# Editing a nanobody against a DinB-like protein

The target is a DinB-like domain-containing protein from Chloroflexota.

Target sequence: MDKATLIRRIHEERERLLQALEGLSPEEMTDVPVVGEWTVKDILAHLAVWQGRLITALFQLEQGRRPKDLELSPAEVDALNARIYREQKDRPLERVLADLHGTFQQLLRRLERFSDADLTQPGRFPGLAGPLWELIASETYEHDAEHRVDIERWRAARRGSPGG

Starting nanobody, numbered sequentially: QVQLVESGGGLVQAGGSLRLSCAASGSDFRFKIMGWYRQAPGKQRELVAAITGGGSTDYGDFVKGRFTISRGNAKNTVYLQMNSLSVEDTAVYYCAAKRIAGPQGEFDYWGQGTQVTVSS

Modelled complex:
């Protein structure tokens, strides 16, 4: 996948995620669980933190280093997600939204530094198993889509329960 | 709608090998963590192996180097190579996939399972 297509998909899926939030009050975004104990705010904070970690990983790849996040075990990923949840839980919604936007803009600027060859050629970056575009896709538009689906399912379930 | 489909189970003699496969369909995204669990009659479901998108793995203690989890080339495909099987490995083996969301620590999607039976 070339850079132009990758960036377009990143924009499209972020827009779909934000559209899935339309019509929610601040209270609906902060007080109502969507998946497990996580509210919309918790999901957005989680996305923002992982987007910031992707920016760090991209910087490390530019410097010829293997990103430390690629070495996390399944159990360590679970522990990190739990820690992010605890650390972000009390952050105000407006701050979380600013984090989400700010990390998105920073990510787009970082991606401009990579060529189509950087993104598509396997083995371009030591320690990266596949082409770089696959890592970026999984941490950007696929991650946004995963949580957009969570939000859409939650909203659909609320419409299907007209007050029993 | 996500569906996980296991294959490769069956009957094998002790000391033998099997290769289990799992593929996910209906997903727009790559799962961060996929894995295998097993459940023998009368026992609790237990972790066999898990793998991240980056290739890092965890194994249940009972595996003792006999099993290897790997990702396939196709999106959301995993394999479990099981060697040196013993009667204690007889169980239903479930493919599982986990979204990154939620502190619950549980897998969000489960296959129907494939029976592995090891005869002495």

Every outcome here is judged from a predicted interface, so structures and outcomes alike are computed rather than measured.

## 1. S56Y + D58T + K98I + G102A

Upon S56Y + D58T + K98I + G102A, the complex is predicted to form less readily than with the starting nanobody, which remains the baseline. Originally, binder S56 and D58 hydrogen-bond to the target backbone at L70, L72 and A75, K98 pairs with target D78, and G102 grazes target W38. The variant cannot be placed reliably, so lost polar contacts are only a possible explanation.

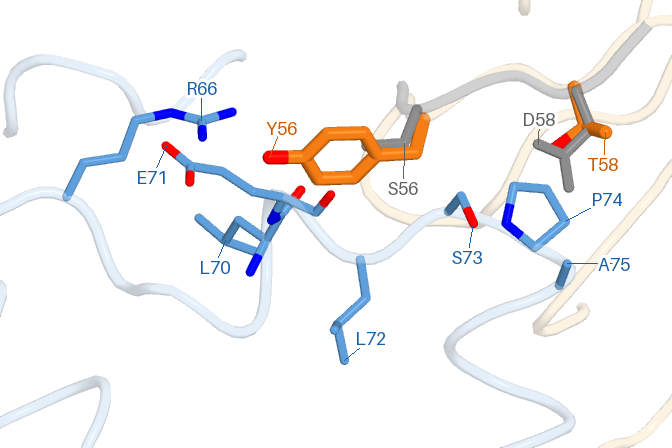
S56Y + D58T laid onto the baseline pose near target L70 to A75, with old side chains gray, new ones orange and target residues blue. Only one of the repeated predictions is pictured each time, with dashes for its possible hydrogen bonds; some don't hold up in repeat predictions, and the text doesn't count them.

## 2. R99V

Modelling R99V against the target places it below the baseline. Valine keeps this CDR3 position against target E146 but gives up a salt bridge to D150. In this version of the loop, that bridge seems to outweigh relief from the like charge of target R153.

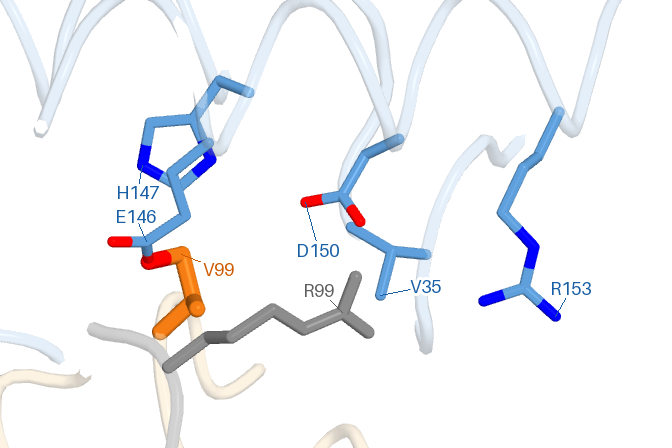
R99V beside target E146, D150 and R153.

## 3. G54Y

Predicted binding after G54Y is better than the baseline's, and the edit is kept. The CDR2 glycine hardly reaches target L70, whereas tyrosine lies against L70, L135 and E139 and hydrogen-bonds to E139. A ring tipped with a hydroxyl plausibly suits two leucines beside an acid.

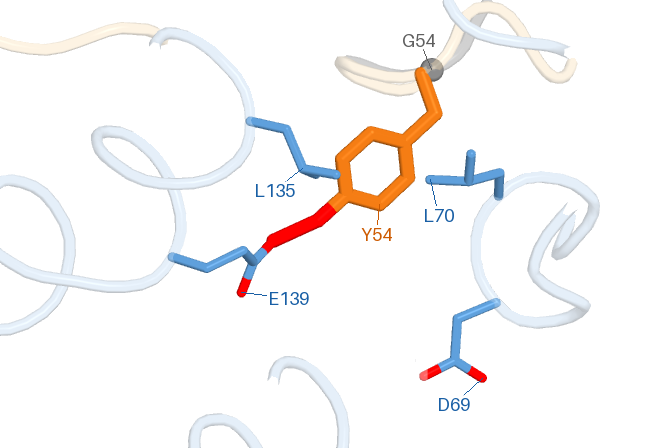
G54Y among target L70, L135 and E139.

## 4. F29W + T52I + Y54N + I100L

Expected affinity for F29W + T52I + Y54N + I100L is severely compromised. Binder N54 trades tyrosine's packing for a hydrogen bond to the target L70 backbone. W29 meets target E142, E146 and V149, I52 stays on target P74, and L100 touches target H143. Losing the tyrosine is a reasonable suspect, but no edit is isolated.

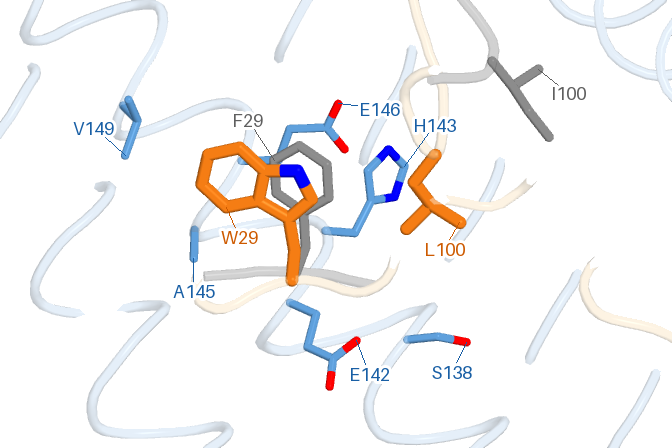
I100L + F29W near target E142, H143 and V149, with the old binder laid onto the new pose.

## 5. I33L

For the I33L variant, predicted binding strength shrinks sharply. This CDR1 isoleucine touches target P74 and V77, while leucine keeps only P74. Binder P103 also leaves target E37. The two side chains are the same size, which suggests that the position of the branch matters against this helix.

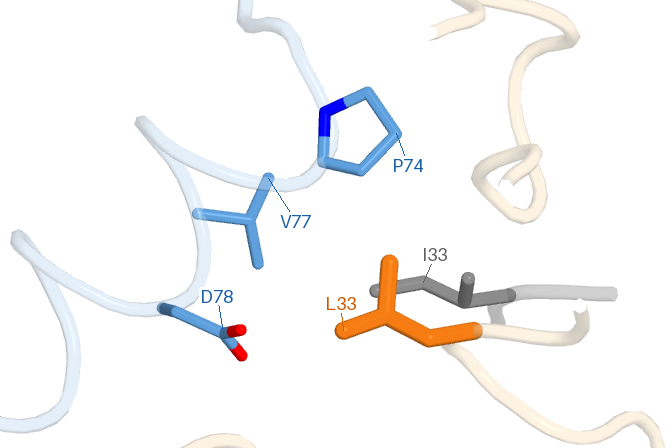
I33L facing target P74, V77 and D78.

## 6. I51Y

Upon I51Y, the modelled complex forms far less readily. Binder I51 only brushes target P74, and the variant has no dependable pose, so contacts do not explain the drop. A bulky ring may disturb the nanobody's own packing beneath CDR2.

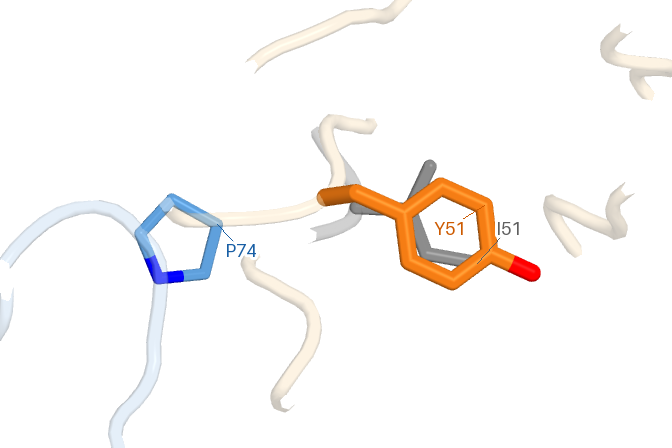
I51Y laid onto the baseline pose near target P74.

## 7. I33L + S56T + K98F + G105R

Modelling puts I33L + S56T + K98F + G105R below the baseline. Binder L33 again misses target V77, and T56 replaces hydrogen bonds to the target backbone with packing against E71 and L72. F98 drops the salt bridge to target D78, but R105 supplies one. The decline is milder than with I33L alone, so the other edits together may partly compensate.

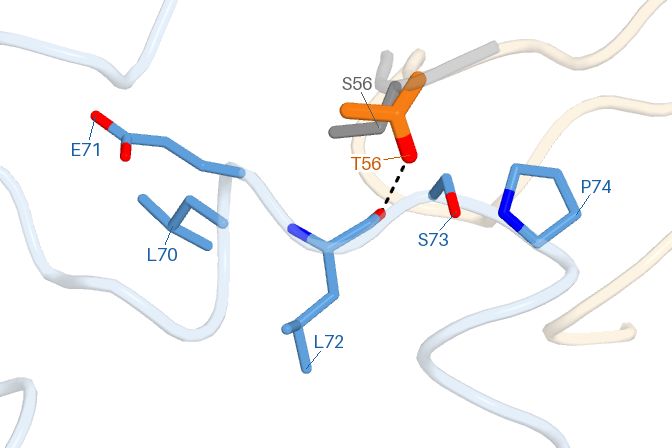
S56T alongside target L70, E71 and L72.

## 8. K98R

Computed binding after K98R is better, making this the new baseline. Both lysine and arginine form a salt bridge from CDR3 to target D78. Elsewhere, binder Y109 gains a hydrogen bond to target R153, and P103 leaves target E37. Arginine's longer reach and broader charged group may let the loop settle differently.

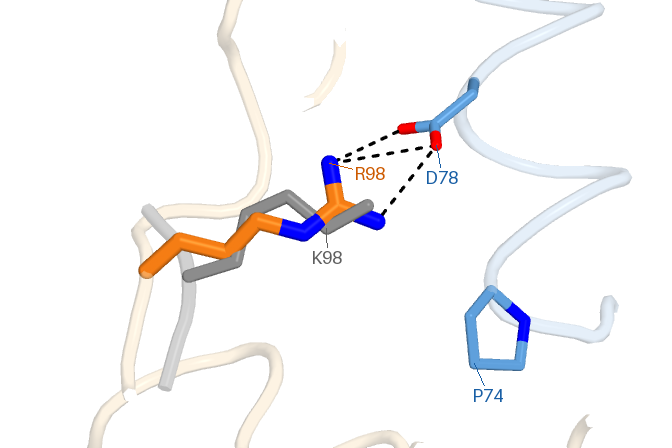
K98R near target P74 and D78.

## 9. R30Y

Predicted affinity for R30Y is compromised. Either CDR1 side chain makes only glancing contact around target E142, but binder F29 now exchanges target E142 for V149, and I100 loses its backbone hydrogen bond to target N81. Arginine may suit these acidic surroundings better than a neutral ring.

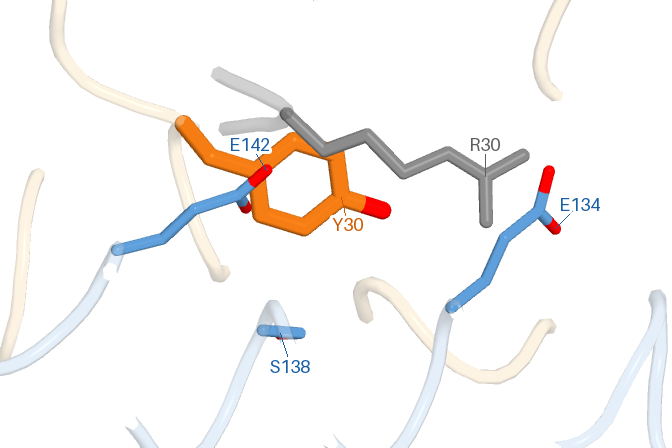
R30Y near target E134, S138 and E142.

## 10. Y54H + I100Y + Q104T + Y109D

For Y54H + I100Y + Q104T + Y109D, modelled binding strength holds about level, and the baseline stays. Binder H54 retains only target L70, Y100 keeps target W50, V77 and N81 but loses H143 and E146, and D109 gives up target R153. Position 104 remains unengaged, and binder K32 loses its bridge to target E139. New contacts, from F31 to target S138 and from A101 to target H143 and H147, may offset these losses.

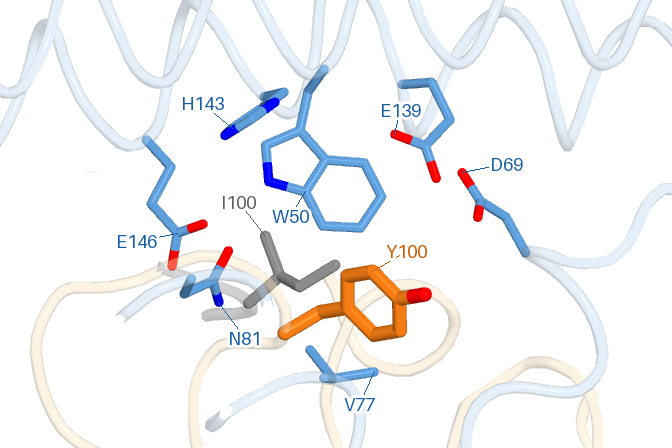
I100Y among target W50, V77, N81 and H143.

## 11. F29N + I51W + T52M + G105K

With F29N + I51W + T52M + G105K, the complex is expected to form far less readily. In the baseline, F29 rests on target E142 and T52 on target P74, while G105 has no lasting partner. The variant gives no trustworthy pose. Another ring at position 51 echoes design 6, though any of the four edits could contribute.

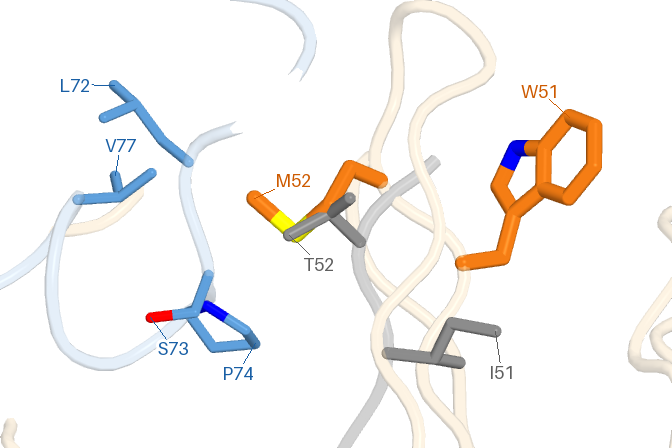
T52M + I51W near target S73, P74 and V77.

## 12. G53N + S56P + A101L + Q104L

Modelling places G53N + S56P + A101L + Q104L above the baseline, and all four carry forward. Binder N53 adds a hydrogen bond to target S138. P56 nestles against target E71 and L72, where serine had bonded to the backbone. L101 extends alanine's contact with target W38 to H147, while L104 finds no steady partner. The added bond and nonpolar surface probably help, but the credit belongs to the set.

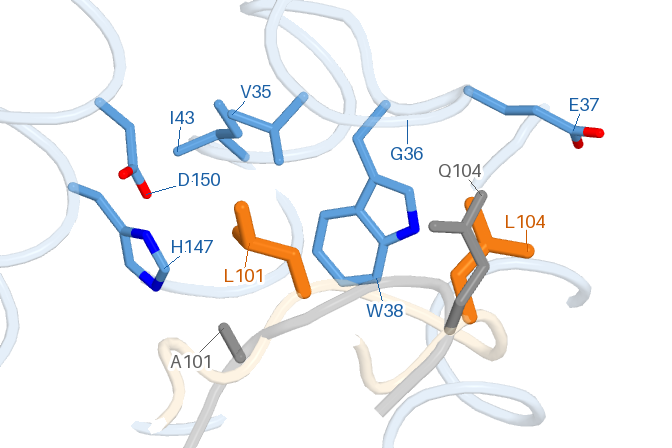
A101L + Q104L with target V35, W38 and H147.

## 13. K32N + I51F + P56Y + L101W

Predicted binding after K32N + I51F + P56Y + L101W is far worse than the baseline's. The edits remove the charge that pairs with target E139, enlarge the residues fitted against target L72 and W38, and again make binder position 51 aromatic. Without a reliable pose, these possible causes cannot be separated.

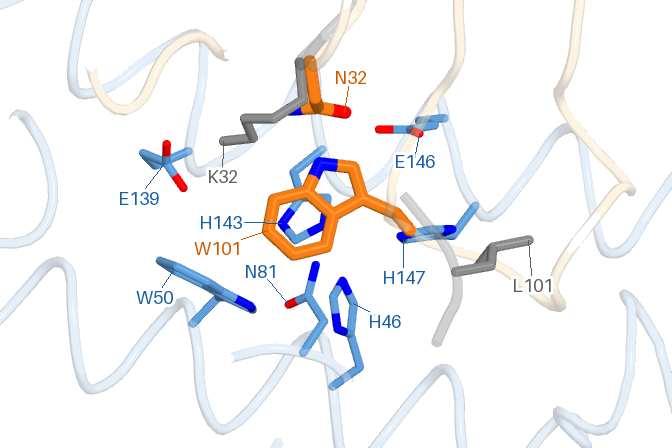
L101W + K32N laid onto the baseline pose near target W50, E139 and H147.

## 14. I100G

Expected affinity for I100G is essentially unaltered, and the edit is not adopted here. Isoleucine only skims target H46, V77, N81 and E146, while glycine bonds to E146 through its backbone. The side chain appears dispensable in this CDR3.

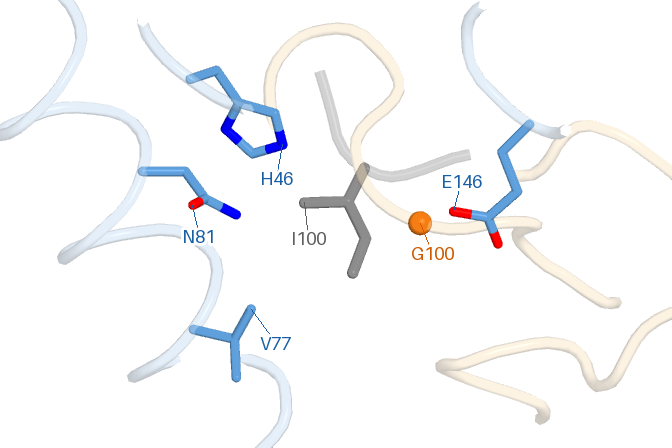
I100G near target H46, V77, N81 and E146.

## 15. R99P + I100G + G102H + P103G

For R99P + I100G + G102H + P103G, predicted binding strength grows, and this becomes the baseline. Binder position 99 loses target V35 and the D150 bridge but escapes the like charge of R153. All four new residues touch the target only lightly, around D78, A82 and the V35 to W38 loop, while binder K32 and I33 gain packing against target V77.

Direct contacts explain little here. Proline restricts a backbone and glycine frees it, so rearranging them may reshape CDR3 and help its neighbours seat.

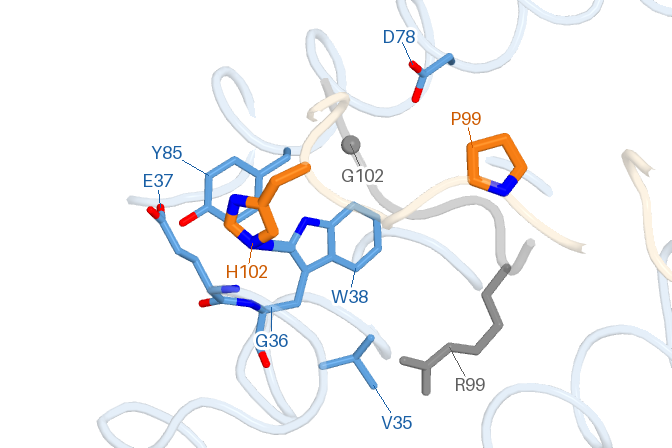
R99P + G102H near target W38 and D78, with the old binder laid onto the new pose.

## 16. F29K + P56Y + D58I + H102V

Upon F29K + P56Y + D58I + H102V, the modelled complex forms far less readily. Binder K29 loses phenylalanine's broad contact with the target helix from E142 to V149. I58 gives up target P74 and the hydrogen bond to A75, and Y56 keeps only target E71. The pose shifts, and binder K32, I33 and A50 lose contacts at target V77 or P74. Gains such as V102 reaching target W38, E146 and H147 apparently cannot compensate.

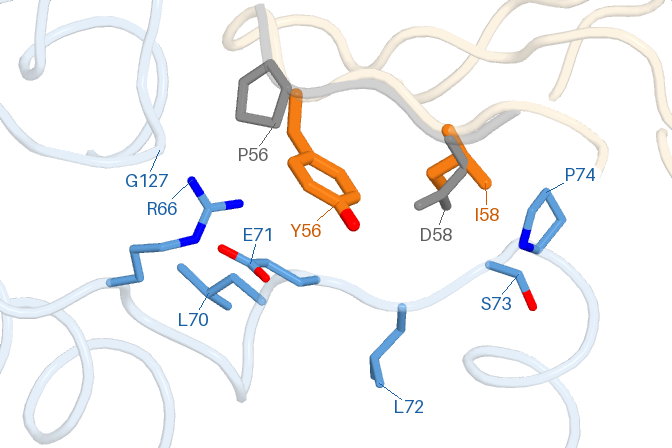
P56Y + D58I near target E71 to P74, with the old binder laid onto the new pose.

## 17. R30F

Modelling R30F places it below the baseline. The backbone hydrogen bond from binder R30 to target E142 disappears, the pose moves, and binder F29 loses target E142 and E146. As with R30Y, a ring here seems to unsettle the neighbouring phenylalanine.

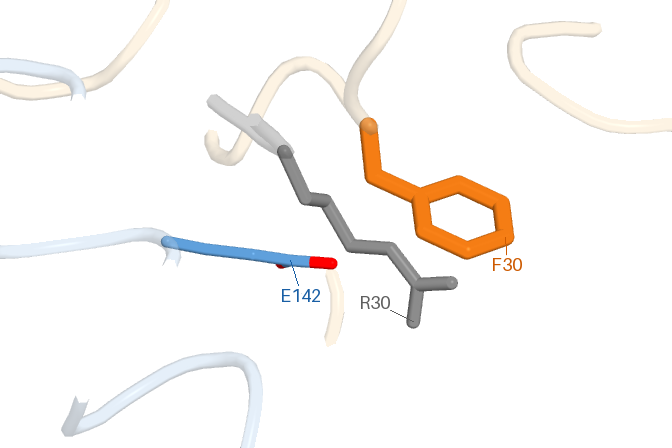
R30F beside target E142.

## What this target wants from a binder

The best design is number 15, predicted to bind far better than the start. It carries G53N + G54Y + S56P + K98R + R99P + I100G + A101L + G102H + P103G + Q104L.

Final sequence: QVQLVESGGGLVQAGGSLRLSCAASGSDFRFKIMGWYRQAPGKQRELVAAITNYGPTDYGDFVKGRFTISRGNAKNTVYLQMNSLSVEDTAVYYCAARPGLHGLGEFDYWGQGTQVTVSS

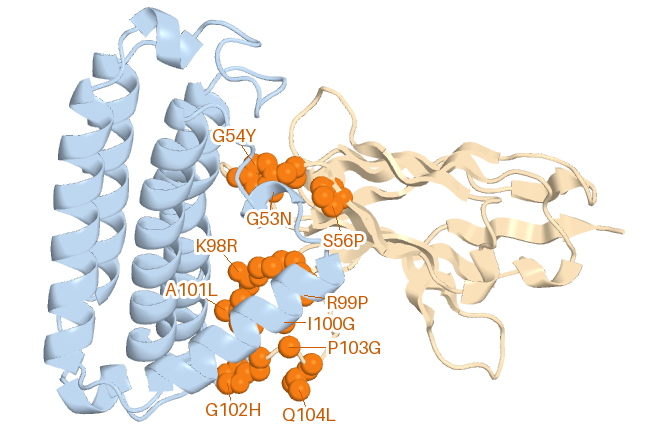
The final complex, with the target pale blue, the binder pale orange and side chains that differ from the start as orange spheres.

The predictions favor a close fit around target P74 and V77, supplied by binder I33, A50, T52 and D58, with P56 against target E71 and L72. They favor aromatic rings at two sites: F29 along the target helix from E142 to V149, and Y54 on target L70 and L135, bonding to E139. Nonpolar L101 covers target V35, W38 and H147.

The target's acids attract basic partners in the final model. Binder K32 pairs with E139, framework K75 with E142, and R98 now with E146 and D150 instead of D78. Binder N53 and Y109 add hydrogen bonds to target S138 and R153. Only G54Y and K98R show a predicted benefit alone, so the other gains, including the proline and glycine pattern in CDR3, are best treated as sets.

The predictions disfavor leucine at binder position 33 and aromatic residues at 30 or 51. Replacing F29 or D58, or putting tyrosine at 56, also fares poorly, though only combined edits test those changes.